Client: Which surface of the target does the binder cover?

Consultant: A mostly helical face of nitrogen regulation protein C from Alcaligenaceae, where a hydrophobic patch lies beside a loop and several charged side chains.

Client: Here is the target sequence: MKTNSFNKKQATEKHVKANKADEENKLTNKNRPFTMDLMTNREREIFLLIKKGLTSKECAIALDLSVRTVEVHRTNLIQKYNVKNIVELVFRINQEERIKNKHP

And the starting design, a 71-residue minibinder: MSIRERIRAEIRRFLRRVKREFGGDEEFFRFLRNMAKEDARNIAGDGSEEEFLEALKAVMDEYLKIMRALQ

In silico complex, binder last:
């Protein structure tokens, strides 16, 4: 399927050029499962500490990272899962785990 | 009531509502409290404690919306 035939006129204009890569990632990520399997090792370490209640500063100390690096990983998680914030991600991951536990 | 007392009261009210509607343990409540404060400070920046309180209320309302939608 070539988007070119339809894209040249109008349909590909839904792929707005200015932020096309970011918007496409956002759209394709809408159906991603809410599992930790999609996380990098560093993202998982940070995510698990956040679930325990650590702030970004506390995560940075625990992992010997800068606060900025922790915040970059948080932003990457938010973008990867297309969620509004890390709280939504925690809640969606927890809910997915509840579903798995009901159907072991 | 001082601004700091108002902040504590809003957080307490929020966590009581979360506990009533969703349950949870102290680890989860600590997570929510710390994250709401961090998000609110990021929104308010160098703003006043009143601006922080307004950001905090908005953040906690958004958290409730998310959790309710997922139940």
């Amino acid at each position: 399927m070539k988007t070119n035939s339809f894209n040249k006129k109008q349909a590909t204009e839904k792929h707005v050029k200015a932020n096309k890569a970011d918007e496409e990632n956002k759209l394709t990520n809408k159906n991603r499962p809410f599992t930790m399997d999609l996380m990098t090792n560093r993202e998982r370490e940070i995510f698990l500490l956040i679930k325990k209640g650590l702030t970004s500063k506390e995560c940075a100390i625990a992992l010997d990272l800068s606060v900025r690096t922790v915040e970059v990983h948080r932003t990457n998680l938010i973008q990867k899962y297309n969620v509004k914030n890390i709280v939504e991600l925690v809640f969606r991951i927890n809910q997915e785990e509840r579903i798995k536990n009901k159907h072991p | 009531m001082s601004i700091r007392e108002r902040i504590r009261a809003e957080i307490r009210r929020f966590l009581r509502r979360v506990k009533r509607e969703f349950g949870g343990d102290e680890e989860f409540f600590r997570f929510l409290r710390n994250m709401a404060k961090e998000d609110a400070r990021n929104i308010a920046g160098d703003g006043s404690e009143e601006e922080f309180l307004e950001a905090l209320k908005a953040v906690m309302d958004e958290y409730l919306k998310i959790m309710r939608a997922l139940q």

How do they meet?

Consultant: Mainly through the binder's second and third helices. Binder F31, M35 and Y63 cover the patch around target V87, while F22, F28, M67 and L70 gather at target F91. Binder R30, N34 and E38 hydrogen-bond along the target's K52 to S56 stretch, and E38 and D39 pair with target R74. Structures and outcomes alike are computed, not measured, each effect coming from a comparison of predicted interfaces. Every trial builds on the incumbent, the best design so far.

Client: Does E27R+L32Y+D39N cost us any binding?

Consultant: Yes, a great deal is predicted lost, and no reliable pose emerges. Binder E27 and L32 only graze the target, but D39 has a salt bridge to target R74 that neutral asparagine cannot keep. That is one possible cause.

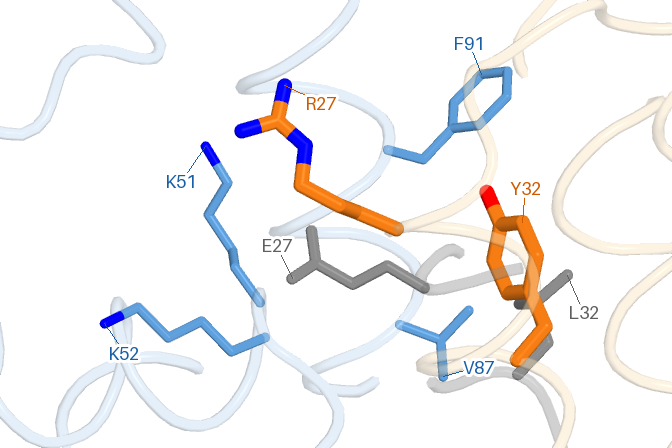
E27R and L32Y near target K51, K52, V87 and F91, with old side chains gray, new ones orange and target residues blue. These views use one predicted model apiece and draw its polar contacts as dashes; a bond that most other predictions lack is treated as absent in the text.

Client: Does R30F+F31H+L32V weaken the binder's hold?

Consultant: Yes, the modelled hold is far weaker, with no dependable placement. In the incumbent, R30 hydrogen-bonds to target K52's backbone and F31 rests on target I50, V87 and V90. Phenylalanine's side chain cannot donate that bond, and polar histidine probably suits the patch poorly.

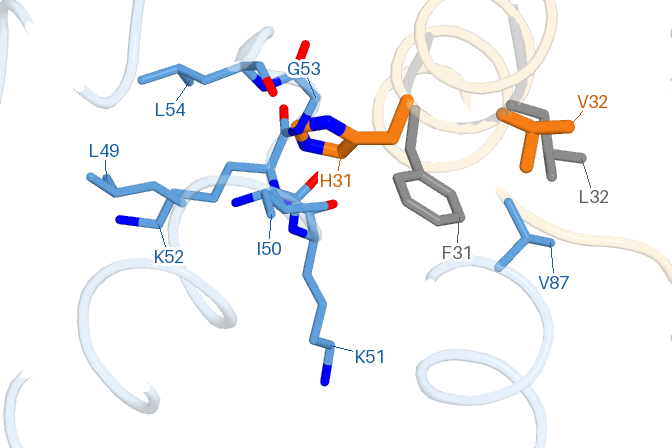
F31H and L32V laid onto the earlier pose, near target I50, K51 and V87.

Client: Explain what E27D+D39W+L70A does to binding.

Consultant: It severely impairs predicted binding, leaving the pose uncertain. Tryptophan cannot replace D39's charge pairing with target R74, and alanine is probably too short to cover target F91 and R92 as L70 does.

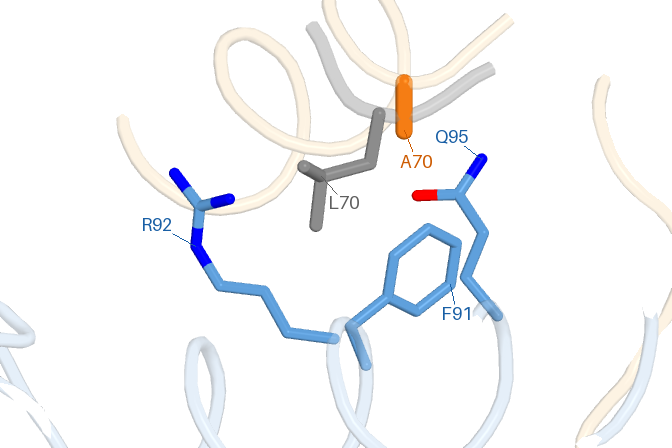
L70A laid onto the earlier pose, beside target F91, R92 and Q95.

Client: Is there a cost to F28W+E38A?

Consultant: Yes, predicted binding drops. Binder W28 keeps target F91 and adds V90, but A38 gives up glutamate's hydrogen bonds to target S56 and salt bridge to R74. The extra packing seemingly cannot make up for that.

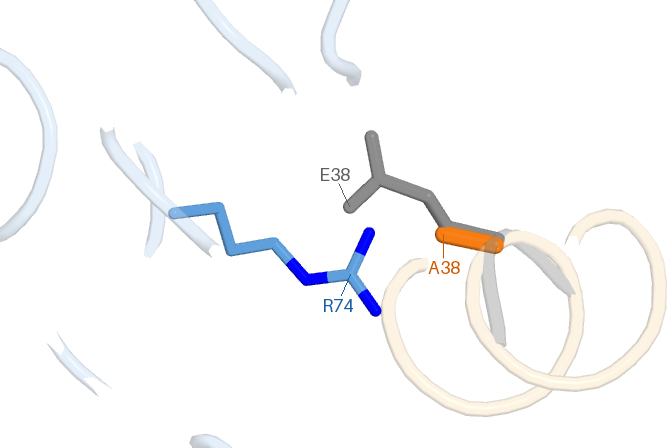
E38A near target R74, with the old binder laid onto the new pose.

Client: Does F31Q+N34K+E38R loosen the hold?

Consultant: Yes, drastically in the prediction, which finds no convincing pose. Glutamine puts a polar group where F31 meets the hydrophobic patch, lysine replaces N34, which bonds to target G53's backbone, and arginine brings positive charge toward target R74. Any could be responsible.

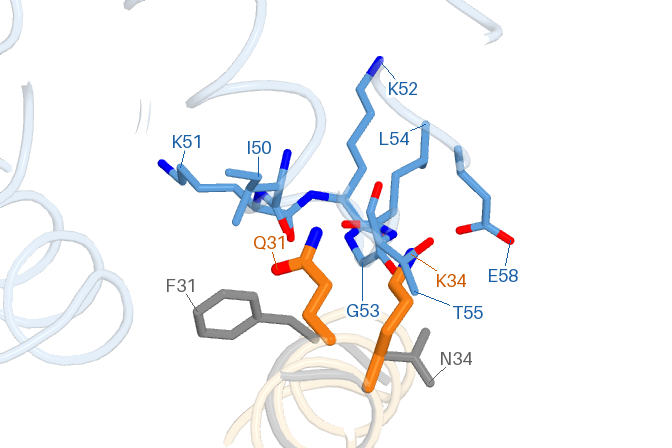
F31Q and N34K laid onto the earlier pose, near target I50, G53 and T55.

Client: What does F22L+M35Q+E38D do to binding?

Consultant: It greatly enhances predicted binding and becomes the incumbent. Binder Q35 keeps methionine's packing on target I86 and V87, adds I50, and hydrogen-bonds to R74 and the L54 backbone. Glutamine plausibly suits this border between hydrophobic and polar surface. Binder D38 keeps the bonds to target S56, though it loses the R74 bridge and sits near the like-charged E71. Binder L22 lets go of target F91, while N42 gains a hydrogen bond to target E71. No single replacement can be credited.

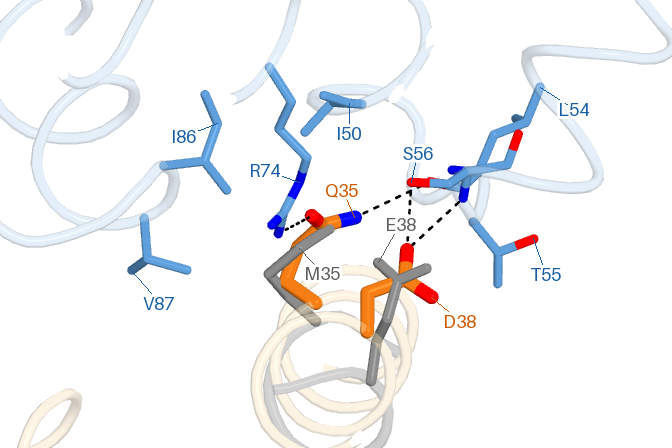
M35Q and E38D among target I50, L54, S56, R74 and V87.

Client: Does F31M+L32I cost anything?

Consultant: No, predicted binding stays about level, so the incumbent stands. Binder M31 keeps target I50, K51 and V90 but loses V87, which I32 touches as leucine does. A flexible hydrophobic chain can apparently stand in for the ring.

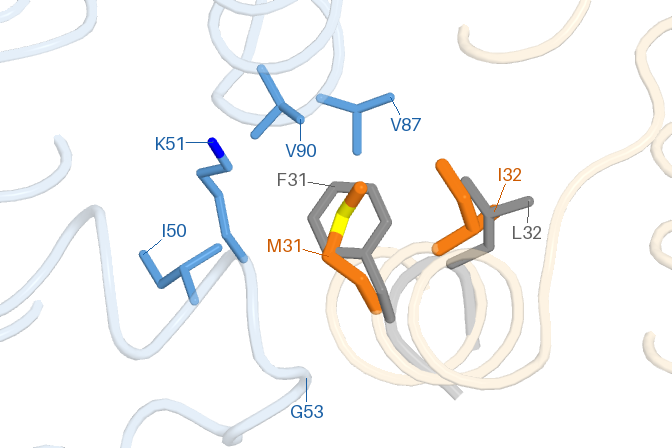
F31M and L32I against target I50, K51, V87 and V90.

Client: Does F28Y+D39E reduce the hold?

Consultant: Yes, the computed hold falls sharply. Binder Y28 adds target V90 to F91, but E39 loses the bridge to target R74, and Q35 slips from target I50 and L54. Since glutamate keeps the charge, aspartate's shorter reach may be what fits.

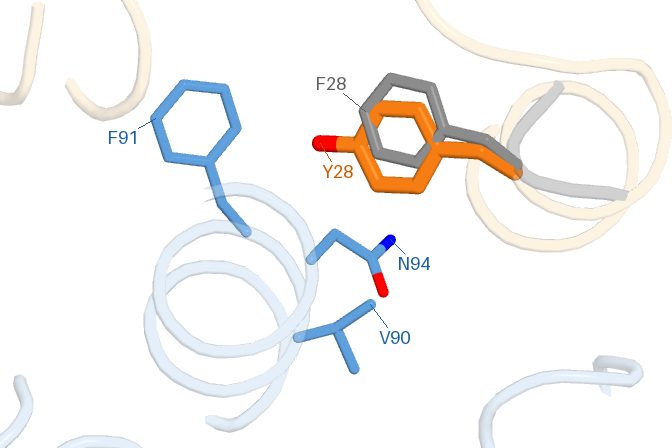
F28Y near target V90, F91 and N94, with the old binder laid onto the new pose.

Client: Explain the effect of F31I+D39E+L70Y.

Consultant: It badly impairs modelled binding. Binder I31 retains only target K51, leaving the hydrophobic patch, and E39 again misses target R74. Binder Y70 trades target F91 and Q95 for a hydrogen bond to E88, and E62's salt bridge to target K84 disappears. The damage is probably shared.

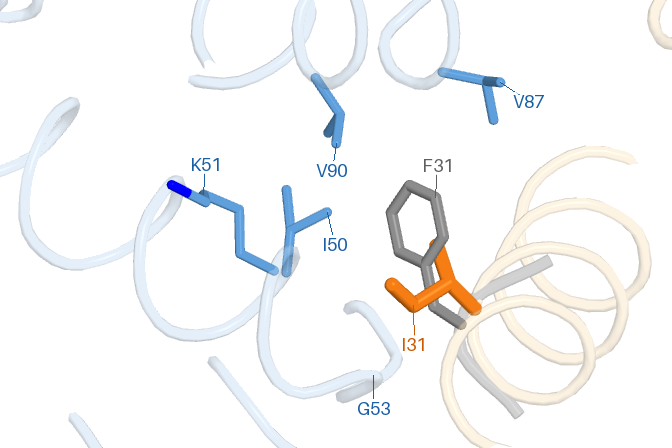
F31I beside target I50, K51, V87 and V90.

Client: Do we lose binding with E27A+D38G+E62Q?

Consultant: Yes, the predicted loss is large. Binder G38 gives up aspartate's bonds to target S56, and Q62 merely brushes target N85 instead of pairing with K84. Glycine may also destabilize the helix. Binder E27 has little contact to lose.

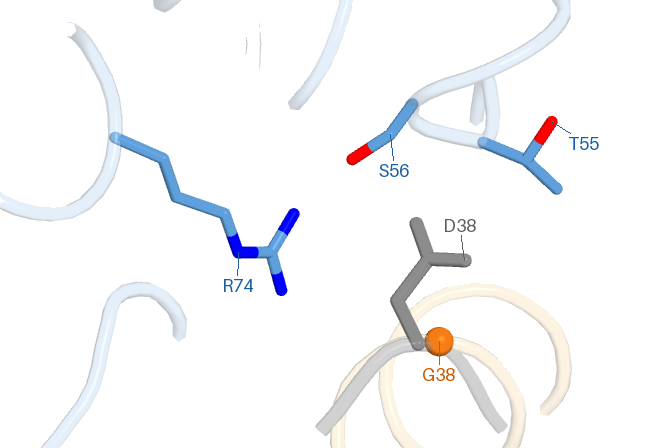
D38G near target T55, S56 and R74.

Client: Does D38K+N42S+I66V weaken the hold?

Consultant: Yes, the expected hold is much weaker. Binder K38 pairs with target E71 but leaves S56 and crowds the positive R74, whose bridge to binder D39 vanishes. Binder S42 drops the bond to target E71, while V66 still meets target E88. Disruption around target R74 seems the likeliest cause.

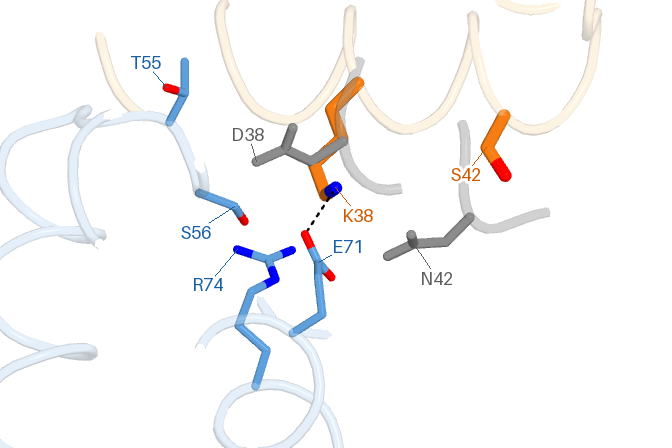
D38K and N42S near target S56, E71 and R74.

Client: What happens to binding with L22F+F28M?

Consultant: Predicted binding improves, and both replacements enter the incumbent. Neither residue at binder position 22 steadily touches the target, and M28 lies against target F91 just as phenylalanine does. The contacts leave this gain unexplained.

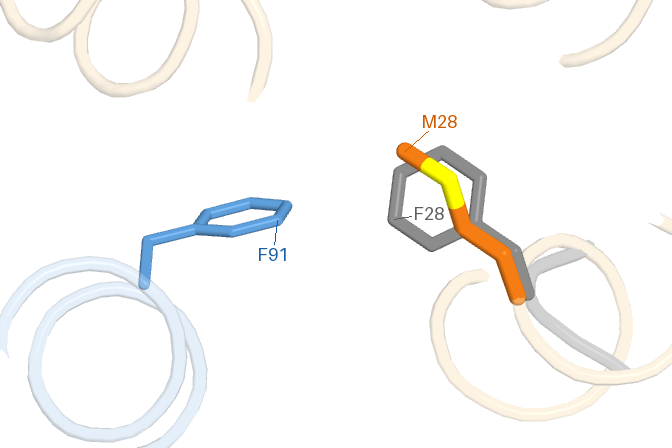
F28M beside target F91.

Client: Does E27A+L32R+Y63F carry a cost?

Consultant: Yes, a heavy predicted one, with no trustworthy pose. In the incumbent, L32 and Y63 both lie on target V87, and Y63 also meets target N85. Arginine's charge probably sits badly on that hydrophobic surface, though losing tyrosine's hydroxyl could matter too.

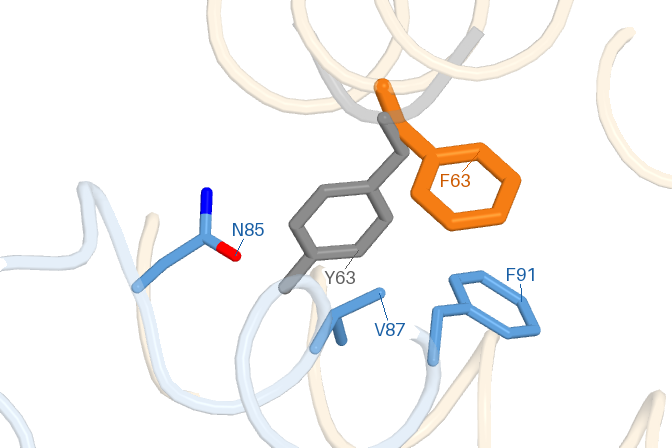
Y63F laid onto the earlier pose, near target N85, V87 and F91.

Client: Does R30D+D39Q+Y63F lessen the hold?

Consultant: Yes, the modelled hold is greatly reduced. Binder D30 loses arginine's salt bridge to target E58, and Q39 loses aspartate's to target R74. Binder F63 keeps target V87 but not N85. The broken charge pairs are plausible culprits.

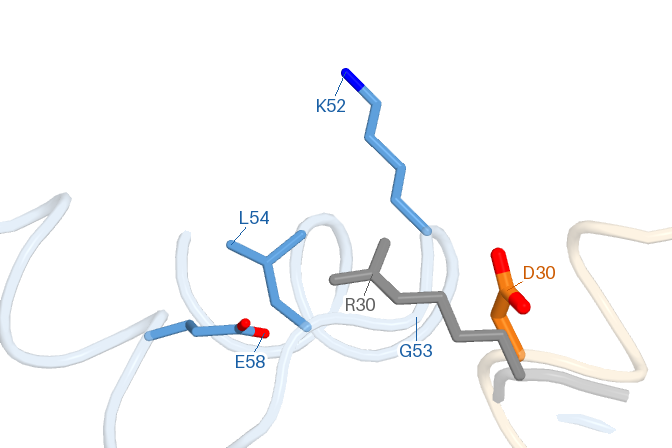
R30D near target K52, G53, L54 and E58.

Client: Explain what N42F+I66Y+L70M does.

Consultant: It strongly impairs predicted binding. Binder F42 loses the hydrogen bond to target E71, and Y66 meets target E88 as isoleucine does. Binder M70 keeps target F91 but loses R92 and the backbone bond to Q95. These modest changes don't clearly explain so large a drop.

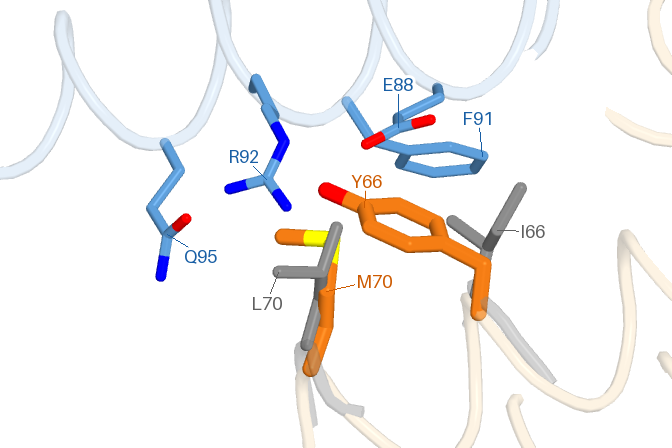
L70M and I66Y near target E88, F91, R92 and Q95, with the old binder laid onto the new pose.

Client: Does D38F+N42D+V59I cost us binding?

Consultant: No, it gains predicted binding and becomes the incumbent. Binder F38 abandons target T55 and S56 to lie against E71 and R74. That removes an acid from beside target E71, and an aromatic ring can pair favorably with arginine, so either effect may help. Binder D42 loses asparagine's bond to target E71, and I59 only skims target N85. Binder F31 gains target I86, while Q35 releases target I50 and L54, and R30 releases target E58. The gain belongs to the combination.

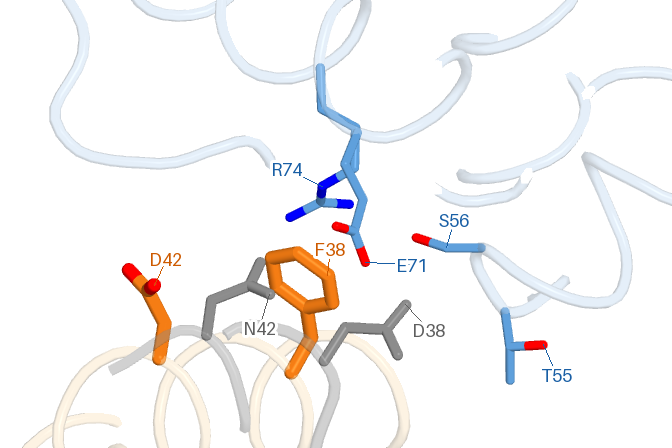
D38F and N42D near target T55, S56, E71 and R74.

Client: Does Q35M+F38E+K65E reduce the hold?

Consultant: Yes, the computed hold weakens. Binder M35 keeps target V87 but cannot hydrogen-bond to R74. Binder E38 regains target S56 and the R74 bridge, and position 65 stays clear of the target. This suggests that Q35 with F38 beats the starting pair, despite glutamate's polar bonds.

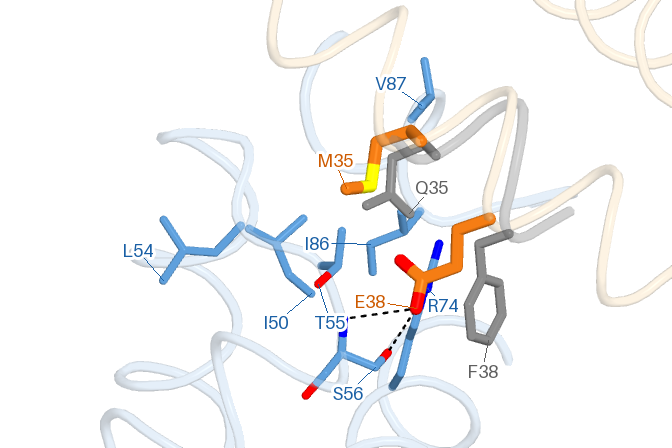
Q35M and F38E near target S56, R74 and V87.

Client: How does N34R+Y63L affect binding?

Consultant: It impairs predicted binding considerably. Binder R34 keeps asparagine's contacts with target G53 and T55 and adds a salt bridge to E58, while R30 loses its packing on target G53. Binder L63 still touches target V87. The contacts offer no clear cause, though the smaller leucine may fill its space less well.

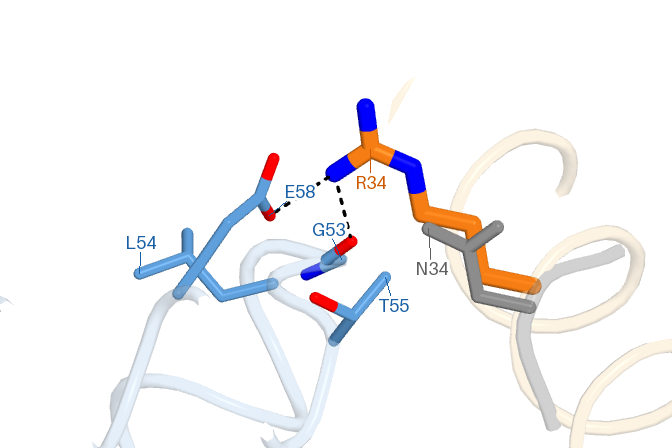
N34R near target G53, L54, T55 and E58.

Client: Is any binding lost with E27D+F38N+M67V?

Consultant: Yes, predicted binding declines. Binder D27 only grazes target K52, where glutamate packs, and N38 hardly reaches target R74, where phenylalanine covers both it and E71. Binder V67 keeps target F91. The shorter side chains probably leave the interface less filled.

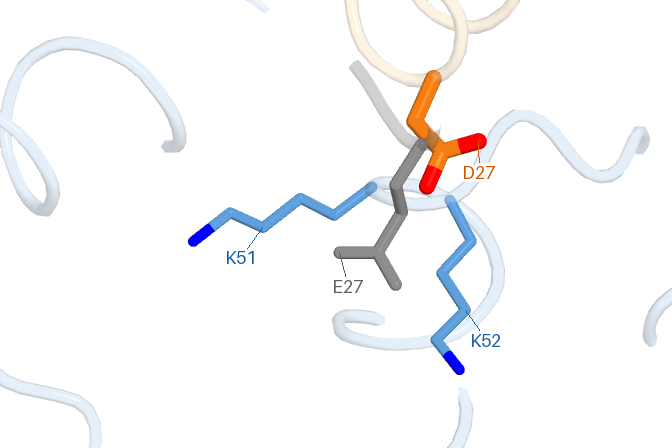
E27D beside target K51 and K52.

Client: Which design is best overall?

Consultant: The incumbent that D38F+N42D+V59I produces. It differs from the start by F28M+M35Q+E38F+N42D+V59I, and is predicted to bind far better, with a confidently modelled interface.

Its sequence is: MSIRERIRAEIRRFLRRVKREFGGDEEMFRFLRNQAKFDARDIAGDGSEEEFLEALKAIMDEYLKIMRALQ

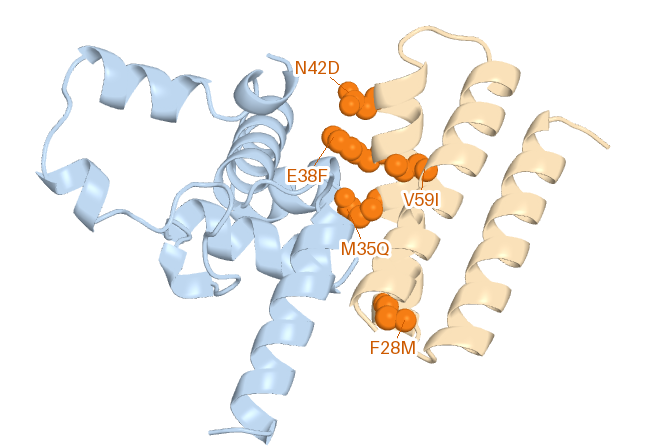
The final complex, with the target pale blue, the binder pale orange and side chains that differ from the start as orange spheres.

Client: So what does this target want from a binder?

Consultant: The predictions favor a large hydrophobic side chain at binder position 31, phenylalanine or methionine, over target I50 and V90. They favor binder L32 and Y63 on target V87, M67 and L70 on target F91, and I66 against target E88. Around target R74 they favor a hydrogen-bonding glutamine at 35, an aromatic ring at 38 and aspartate at 39. At the edges, the best design keeps binder R30 and N34 bonded to the target loop's backbone and E62 paired with target K84.

They disfavor polar or beta-branched residues at binder position 31, positive or tiny ones at 38, and replacing D39, even with glutamate, or Y63. Because replacements always come in groups here, each preference is an inference. An added salt bridge alone is no assurance of better predicted binding.